# Mutating a minibinder against a tautomerase cis-CaaD-like domain-containing protein

The surface this binder covers is formed mainly by two helices and their neighbouring loops on a bacterial tautomerase cis-CaaD-like domain-containing protein. It combines small hydrophobic side chains, exposed backbone and several charged groups. The binder, 66 residues long, lays two helices of its own across it.

Target sequence: MPVYIVYAAVDRLSPGVKEVVARAITDAHRDLTGTNSFLAQIRFQEHEAGDVFHGGVRSTSDSIFVHGLNRLGRAPDVKRRLTERIVRDVAMAVSMPTRDVWVYIDELPATQMAEYGHILPEPGKEAEWLDRLPAADRDYMEAFSARGRARS

Starting binder: GEEELRRIHNAADAAIKVILDYLDRYGDDEDLAEINERAMRRALRAASLSSRALQGIKEVRRQRQQ

Co-folded model of the target and the binder:
């Protein structure tokens, strides 16, 4: 139930690298929060090279920014571990130092978020929420899990 | 040159996709896990280095058009 937006310079991330980054963030979110992977969306937003400034000057550093949109209500330690995991795993996927990966996670009340046409449940209430959805919507959502990481 | 860097970049990206497909099919095979992880890390590094080199060529060209 998160959306993560990954900002990078145009052409900095090949399609294969984007796939590894998307899997890394999706797996990090599942592992730390218990949220099913098919509920995570990863988006890429590209900007012109040279459009990043640090200390008021154009940056010569190579960098990735990850902006997460998550539901309110998780424990501070869970949020810290999730953030640290995303930094580590994105840095590995892009093959860059962790100092060049910036991660900011914003939180919203679940009642202000809608996915697949439905208002989101509170964290930890996903199973009940799925059970109350129309079967067609549930089947549609679960097909992403089969496509993303199915062995068959 | 630039054309050679593009070939290197495309080859690295193709390798990443092949390793991802293998992991999707055989990800529980512990005997090959370390080999696949190492191969993936090398492919990711090659994609990153070639991407940065290609962006450097674009920047030099942009400056010379002034």
């Amino acid at each position: 139930m998160p959306v993560y937006i990954v900002y990078a310079a145009v052409d900095r991330l090949s399609p294969g690298v984007k796939e590894v980054v998307a899997r890394a963030i999706t797996d990090a979110h599942r592992d730390l929060t218990g949220t099913n992977s098919f509920l995570a969306q990863i988006r890429f937003q590209e900007h012109e090279a040279g459009d990043v400034f640090h200390g008021g000057v154009r940056s010569t550093s190579d960098s990735i920014f990850v902006h997460g949109l998550n539901r309110l209500g998780r424990a501070p330690d869970v949020k810290r571990r999730l953030t640290e995991r995303i930094v580590r795993d994105v840095a590995m996927a892009v093959s860059m130092p962790t100092r060049d990966v910036w991660v900011y996670i914003d939180e919203l009340p679940a009642t202000q978020m809608a996915e697949y046409g439905h208002i989101l449940p509170e964290p930890g209430k996903e199973a009940e929420w799925l059970d109350r959805l129309p079967a067609a919507d549930r089947d549609y959502m679960e097909a992403f899990s089969a496509r993303g990481r199915a062995r068959s | 040159g630039e054309e050679e860097l593009r070939r290197i970049h495309n080859a690295a990206d193709a390798a990443i996709k092949v390793i991802l497909d293998y992991l999707d099919r055989y990800g529980d095979d512990e005997d090959l896990a370390e080999i696949n992880e190492r191969a993936m890390r090398r492919a990711l590094r090659a994609a990153s280095l070639s991407s940065r080199a290609l962006q450097g060529i674009k920047e030099v060209r942009r400056q010379r058009q002034q």

All structures and changes in binding described here come from prediction, not measurement. Each candidate is made from the incumbent, the best design so far, and compared with it.

## 1. Gln55Arg

Would Gln55Arg outcompete the starting design for the target? No, it is predicted to lose. Gln55, on the binder's second helix, hydrogen-bonds to the backbone of target Val10. Arginine trades that bond for a salt bridge with target Asp62, but also lies against target Arg12. The lost bond and the adjacent positive charges may outweigh the gain, and Gln55 stays.

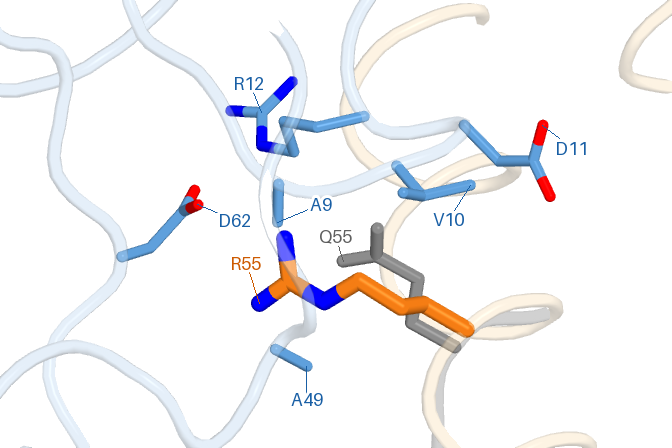
Gln55Arg near target Val10, Arg12 and Asp62, with the old side chain gray, the new one orange and target residues blue. Dashes in these pictures mark polar contacts in a single prediction; the discussion ignores those that don't recur across predictions.

## 2. Asp13Ala + Leu20Met + Gln55Phe

Could Asp13Ala + Leu20Met + Gln55Phe cost the binder some of its grip? Yes, the predicted grip loosens greatly. On the incumbent's first helix, Asp13 hydrogen-bonds to target Ser14 and the Gly16 backbone, while Leu20 rests on target Glu19, Val20 and Arg23. The candidate cannot be placed reliably and is dropped. Losing the hydrogen bonds of binder Asp13 and Gln55 may contribute, but no single mutation can be blamed.

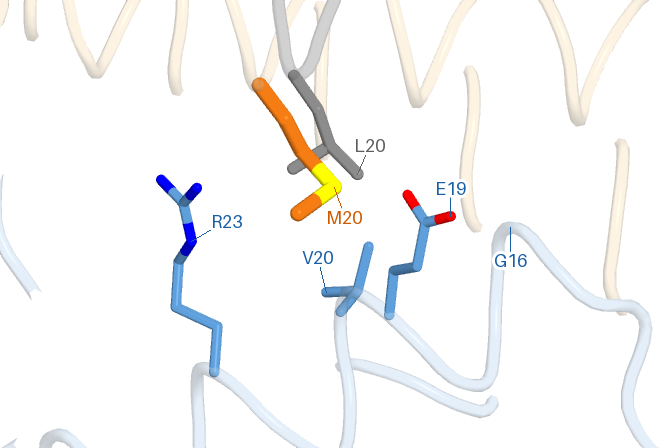
Leu20Met with target Gly16, Glu19, Val20 and Arg23.

## 3. Ser48Asn

Can Ser48Asn be regarded as beneficial for engaging the target? Yes, predicted binding improves. Ser48, on the binder's second helix, hydrogen-bonds to target Arg12 and the Val94 backbone. Asparagine keeps both bonds, adds others to target Ser95 and the Ala93 backbone, and nestles against Arg12, Val94 and Ser95. Its longer amide side chain, both donor and acceptor, seems to span this polar site better. This candidate becomes the incumbent.

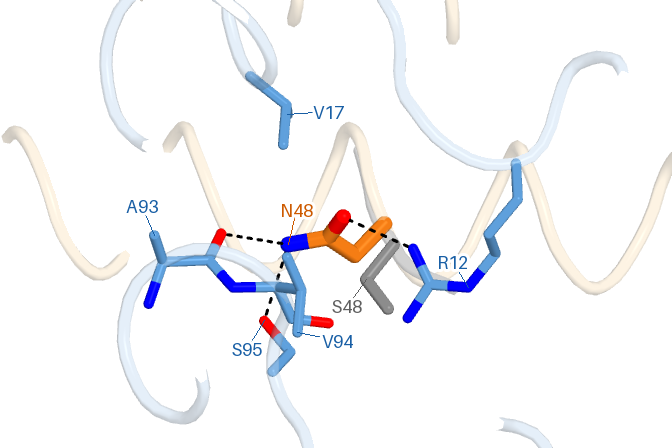
Ser48Asn among target Arg12, Ala93, Val94 and Ser95.

## 4. Glu3Arg

Does Glu3Arg help or hurt? Neither, according to the prediction. At this position, early in the binder's first helix, neither side chain makes lasting contact with the target, which probably explains why reversing the charge matters so little. The incumbent stands.

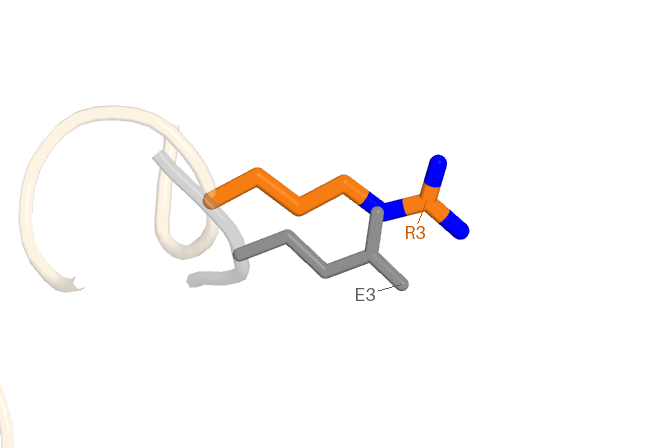
Glu3Arg, with no target residue near enough to draw.

## 5. Asp13Gln + Leu20Gln + Arg52Asn

Which binds more strongly, Asp13Gln + Leu20Gln + Arg52Asn or the incumbent? The incumbent does, by a wide predicted margin, and is kept. Arg52, on the binder's second helix, forms a salt bridge with target Asp62. The candidate removes that charge, alters the hydrogen-bonding binder Asp13 and makes the hydrophobic Leu20 position polar. No convincing bound arrangement emerges, and any of these changes could be responsible.

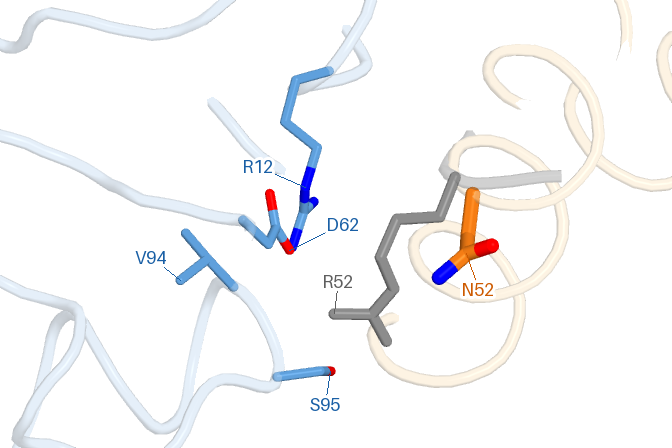
Arg52Asn, overlaid on the incumbent's pose, near target Arg12, Asp62, Val94 and Ser95.

## 6. Arg41Asn

Would Arg41Asn outcompete the incumbent? Plausibly not; the two are modelled as evenly matched. Arg41, on the binder's second helix, only grazes target Met92, and asparagine does the same. So marginal a contact probably contributes little either way, and Arg41 stays.

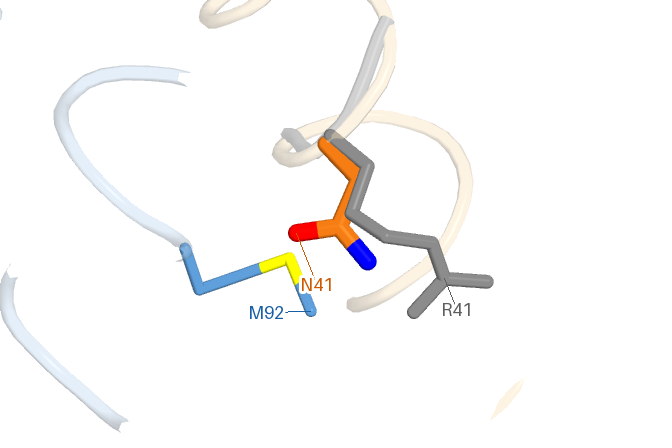
Arg41Asn beside target Met92.

## 7. His9Phe

Could His9Phe weaken the binder's hold? No, the computed hold stays about as before. His9, on the binder's first helix, leans on target Ser14, and phenylalanine preserves that contact. One ring apparently serves as well as the other, and the mutation is not adopted.

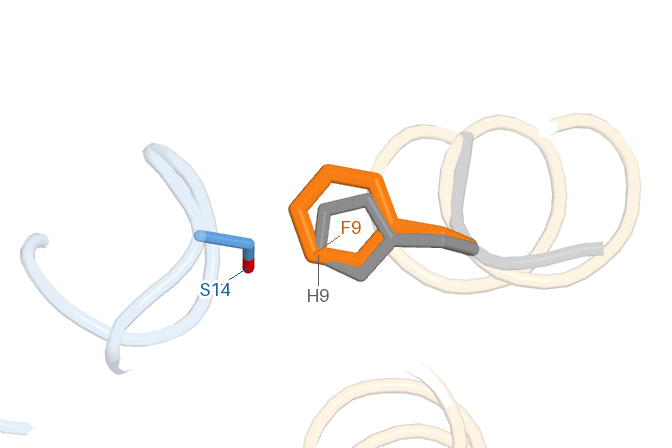
His9Phe beside target Ser14.

## 8. Ser51Tyr

Is Ser51Tyr beneficial for engaging the target? No, it is predicted to be highly detrimental. Ser51, on the binder's second helix, touches target Arg12 and hydrogen-bonds to its backbone. Tyrosine spreads across target Asp11, Arg12, Leu13 and Ser14, but the binder shifts: its Asp13 loses target Ser14, and its Ile16 leaves target Gly16. The ring seems too bulky to fit without disturbing the other helix, and the candidate is discarded.

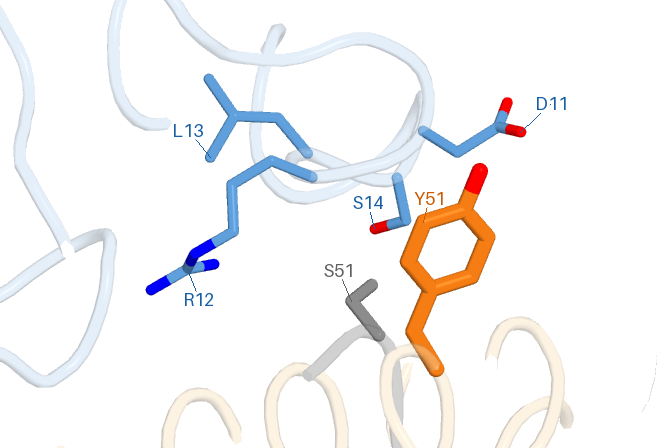
Ser51Tyr with target Asp11, Arg12, Leu13 and Ser14.

## 9. Ser51Ala

Does Ser51Ala help or hurt? It helps predicted binding. Alanine gives up the hydrogen bond to the backbone of target Arg12 but still sits against that residue. The contacts alone do not explain the gain; perhaps serine's bond fails to repay the cost of taking its hydroxyl out of water. Ala51 joins Asn48 in the incumbent.

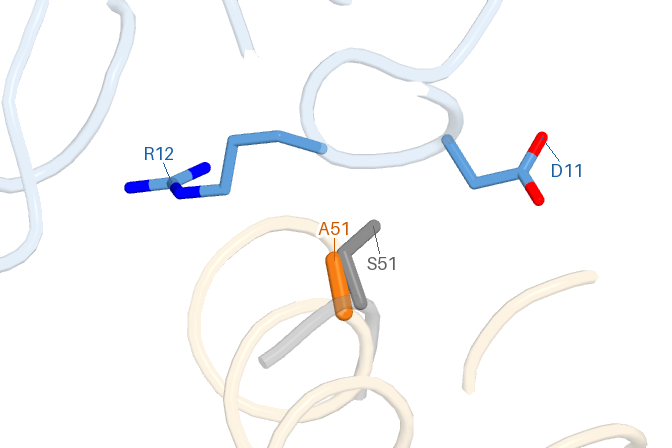
Ser51Ala beside target Asp11 and Arg12.

## 10. Asp13Asn + Arg52Lys + Lys58Phe

How does Asp13Asn + Arg52Lys + Lys58Phe rank against the incumbent? The incumbent is expected to bind far more strongly, and it stays. Binder Asn13 retains the hydrogen bonds to target Ser14 and Gly16, and Lys52 retains the salt bridge to target Asp62. However, replacing Lys58 on the second helix removes a salt bridge to target Asp11, and phenylalanine finds no stable partner. Binder Lys17 also leaves target Pro15 and Gly16. These losses may matter, though the mutations' effects cannot be separated.

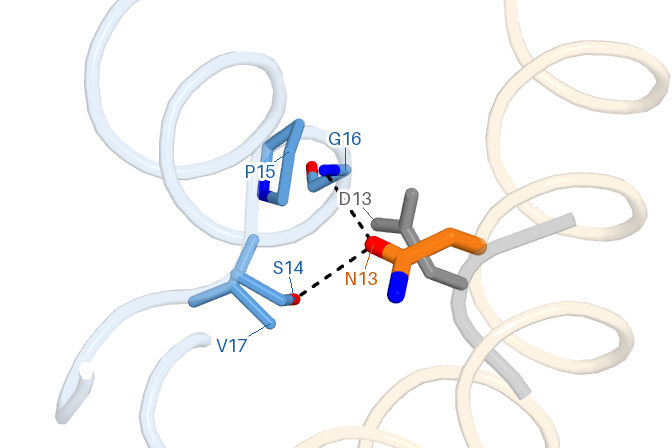
Asp13Asn with target Ser14, Pro15, Gly16 and Val17.

## 11. Asn48Ala

Would Asn48Ala beat the incumbent to the target? No, it is predicted to lose heavily. A methyl group cannot reproduce asparagine's hydrogen bonds to target Arg12, Ser95 and the backbone of Ala93 and Val94, and the binder's placement becomes uncertain. This single change suggests that the polar network is an anchor. Asn48 is retained.

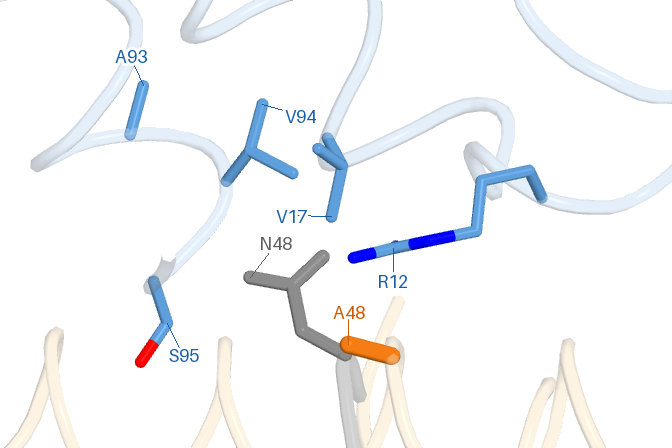
Asn48Ala among target Arg12, Ala93, Val94 and Ser95.

## 12. Asp13Phe + Lys17Thr + Gln55Asp

Could Asp13Phe + Lys17Thr + Gln55Asp cost the binder some grip? Yes, the modelled grip loosens sharply. Phenylalanine cannot make the hydrogen bonds of binder Asp13, threonine shortens the first-helix side chain lying over target Pro15 and Gly16, and aspartate may not reach target Val10 as glutamine does. With no dependable complex to inspect, these remain possible causes only. The incumbent is unchanged.

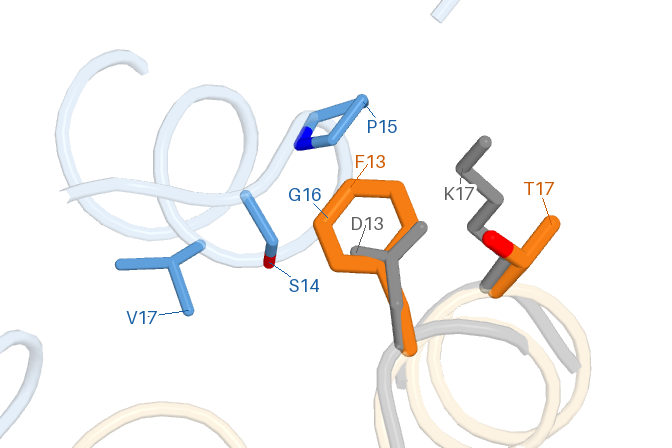
Asp13Phe + Lys17Thr, overlaid on the incumbent's pose, near target Ser14, Pro15, Gly16 and Val17.

## 13. Glu3Arg + Lys17Phe + Gln55Met

Can Glu3Arg + Lys17Phe + Gln55Met be counted as beneficial? Yes, the combination is predicted to bind better. Binder Phe17 covers target Pro15 and Gly16, as lysine does, and also reaches Glu19. Met55 gives up glutamine's bond to the target Val10 backbone, keeps its contact with target Arg12 and adds Asp11. Binder Leu44 also picks up target Met92.

Arg3 has no regular partner on the target and makes little difference alone in candidate 4, so broader packing by Phe17, Met55 or both is the likelier cause. All three mutations are carried forward.

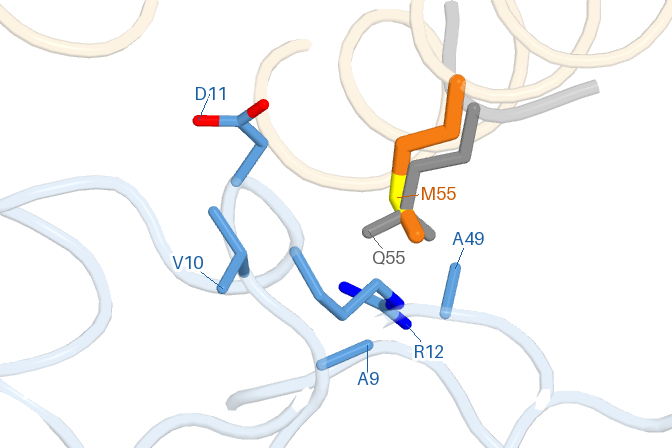
Gln55Met with target Val10, Asp11 and Arg12.

## 14. Asn48Glu

Does Asn48Glu help or hurt? It hurts predicted binding. Glutamate still touches target Arg12 and Ser95, but asparagine's hydrogen bonds disappear. A carboxylate might seem a natural partner for arginine, yet this side chain is longer and cannot donate hydrogen bonds, which probably makes it a poorer fit. The binder keeps Asn48.

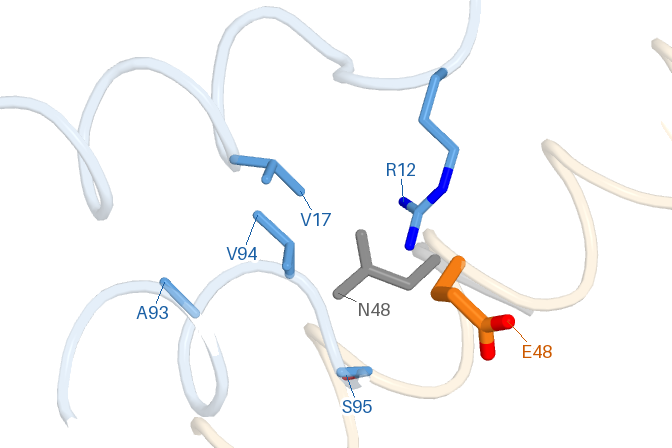
Asn48Glu among target Arg12, Ala93, Val94 and Ser95.

## 15. Phe17Glu

Which holds the target more strongly, Phe17Glu or the incumbent? The incumbent is computed to be much stronger, and it remains. The ring covering target Pro15, Gly16 and Glu19 is gone, and no trustworthy binding mode is found. Lost packing and repulsion between the new glutamate and target Glu19 are both plausible reasons.

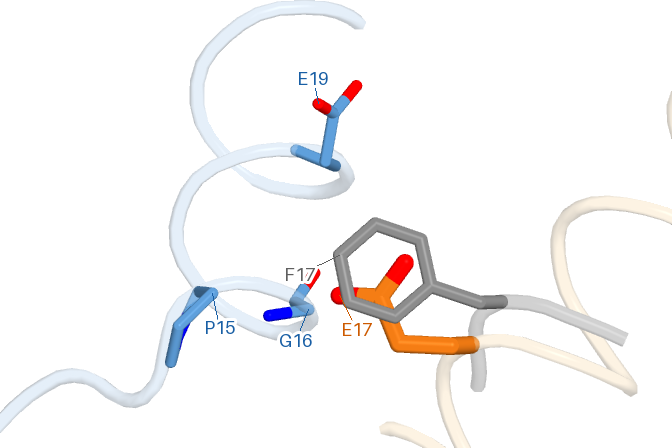
Phe17Glu, overlaid on the incumbent's pose, near target Pro15, Gly16 and Glu19.

## 16. Arg41Ala

Would Arg41Ala outcompete the incumbent? Plausibly not; their predicted binding is about equal. Alanine loses arginine's glancing contact with target Met92, and binder Leu44 also parts from that residue. Together with candidate 6, this suggests that binder position 41 contributes little. The mutation is not kept.

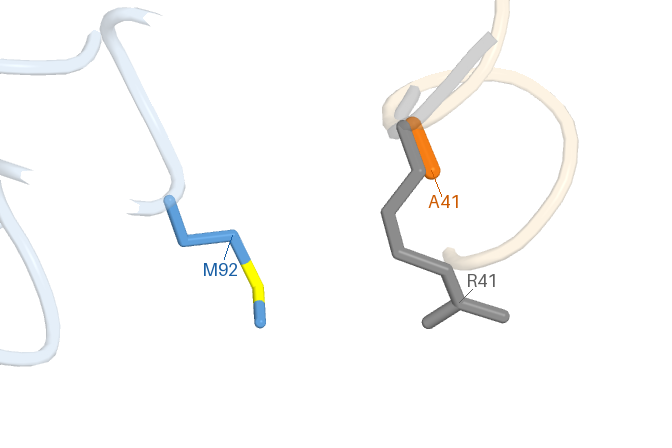
Arg41Ala near target Met92.

## 17. Asp13Phe

Could Asp13Phe alone loosen the binder's grip? Yes, the predicted loss is large. Aspartate hydrogen-bonds to target Ser14 and the Gly16 backbone at the start of a helix, where exposed backbone NH groups generally favor a negative partner. Phenylalanine brings bulk and no comparable acceptor, which may be why the candidate has no well-defined position on the target. Asp13 stays.

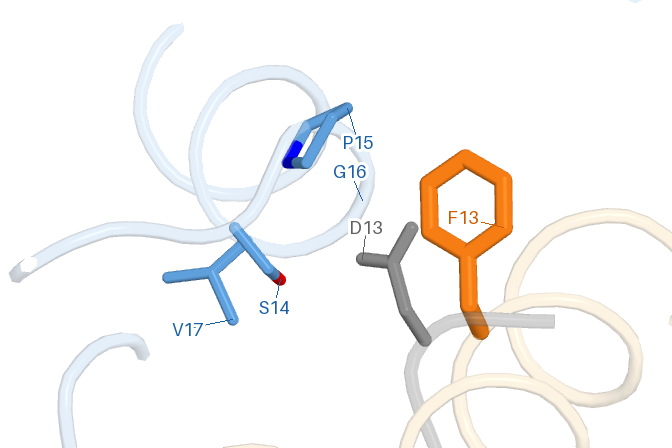
Asp13Phe with target Ser14, Pro15, Gly16 and Val17.

## 18. Ala51Thr

Does Ala51Thr benefit engagement of the target? No, it is modelled as detrimental. Threonine still meets target Arg12, but binder Asp13 no longer presses against target Ser14, and binder Asn48 loses its packing with target Arg12 and its bond to the Val94 backbone. The branched side chain appears to crowd the interface, and the candidate is set aside.

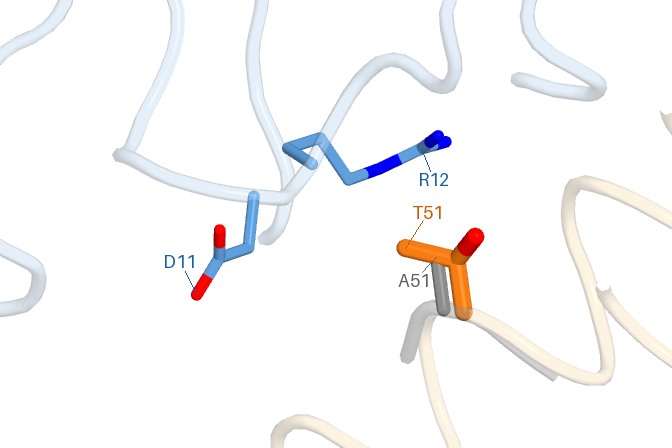
Ala51Thr beside target Asp11 and Arg12.

## 19. Ala51Asn

Does Ala51Asn help or hurt? It is predicted to hurt. Asparagine replaces alanine's packing with hydrogen bonds to the backbone of target Asp11 and Arg12. Meanwhile, binder Asn48 loses target Arg12, and binder Asp13 loses its packing against target Ser14. The new bonds apparently do not repay the disturbance from a larger side chain, so Ala51 stays.

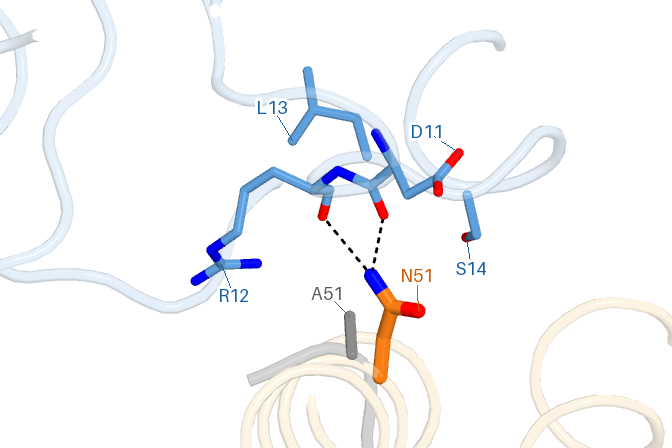
Ala51Asn with target Asp11, Arg12, Leu13 and Ser14.

## The best design and what the target wants

The best design is candidate 13, which differs from the start by Glu3Arg + Lys17Phe + Ser48Asn + Ser51Ala + Gln55Met. It is predicted to bind far better than the starting binder, and its interface is modelled with confidence.

Final binder: GERELRRIHNAADAAIFVILDYLDRYGDDEDLAEINERAMRRALRAANLSARALMGIKEVRRQRQQ

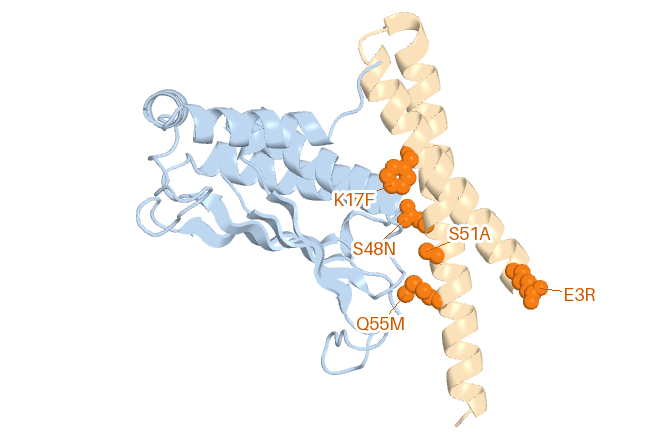
The whole final complex, with the target pale blue, the binder pale orange and side chains that differ from the start as orange spheres.

The predictions favor two polar anchors on the binder: Asp13, bonding to target Ser14 and the Gly16 backbone, and Asn48, linking target Arg12 to the stretch from Ala93 to Ser95. They also favor a very small side chain at binder position 51, where alanine does best of those tried.

Hydrophobic packing surrounds these anchors. Binder Phe17 covers target Pro15, Gly16 and Glu19, and Met55 lies along target Asp11 and Arg12, although their advantage over the starting residues is seen only in combination. Binder Ile16 meets target Gly16, while Leu20, Met40 and Leu44 gather around target Val20. Salt bridges join binder Asp24, Arg52 and Lys58 to target Arg23, Asp62 and Asp11, respectively, though none is tested alone. Binder positions 3, 9 and 41 tolerate the substitutions tried.

On the binder, the predictions argue against phenylalanine at 13, glutamate at 17, alanine or glutamate at 48, larger side chains at 51 and arginine at 55. Above all, they favor adding contacts only where the two polar anchors stay intact.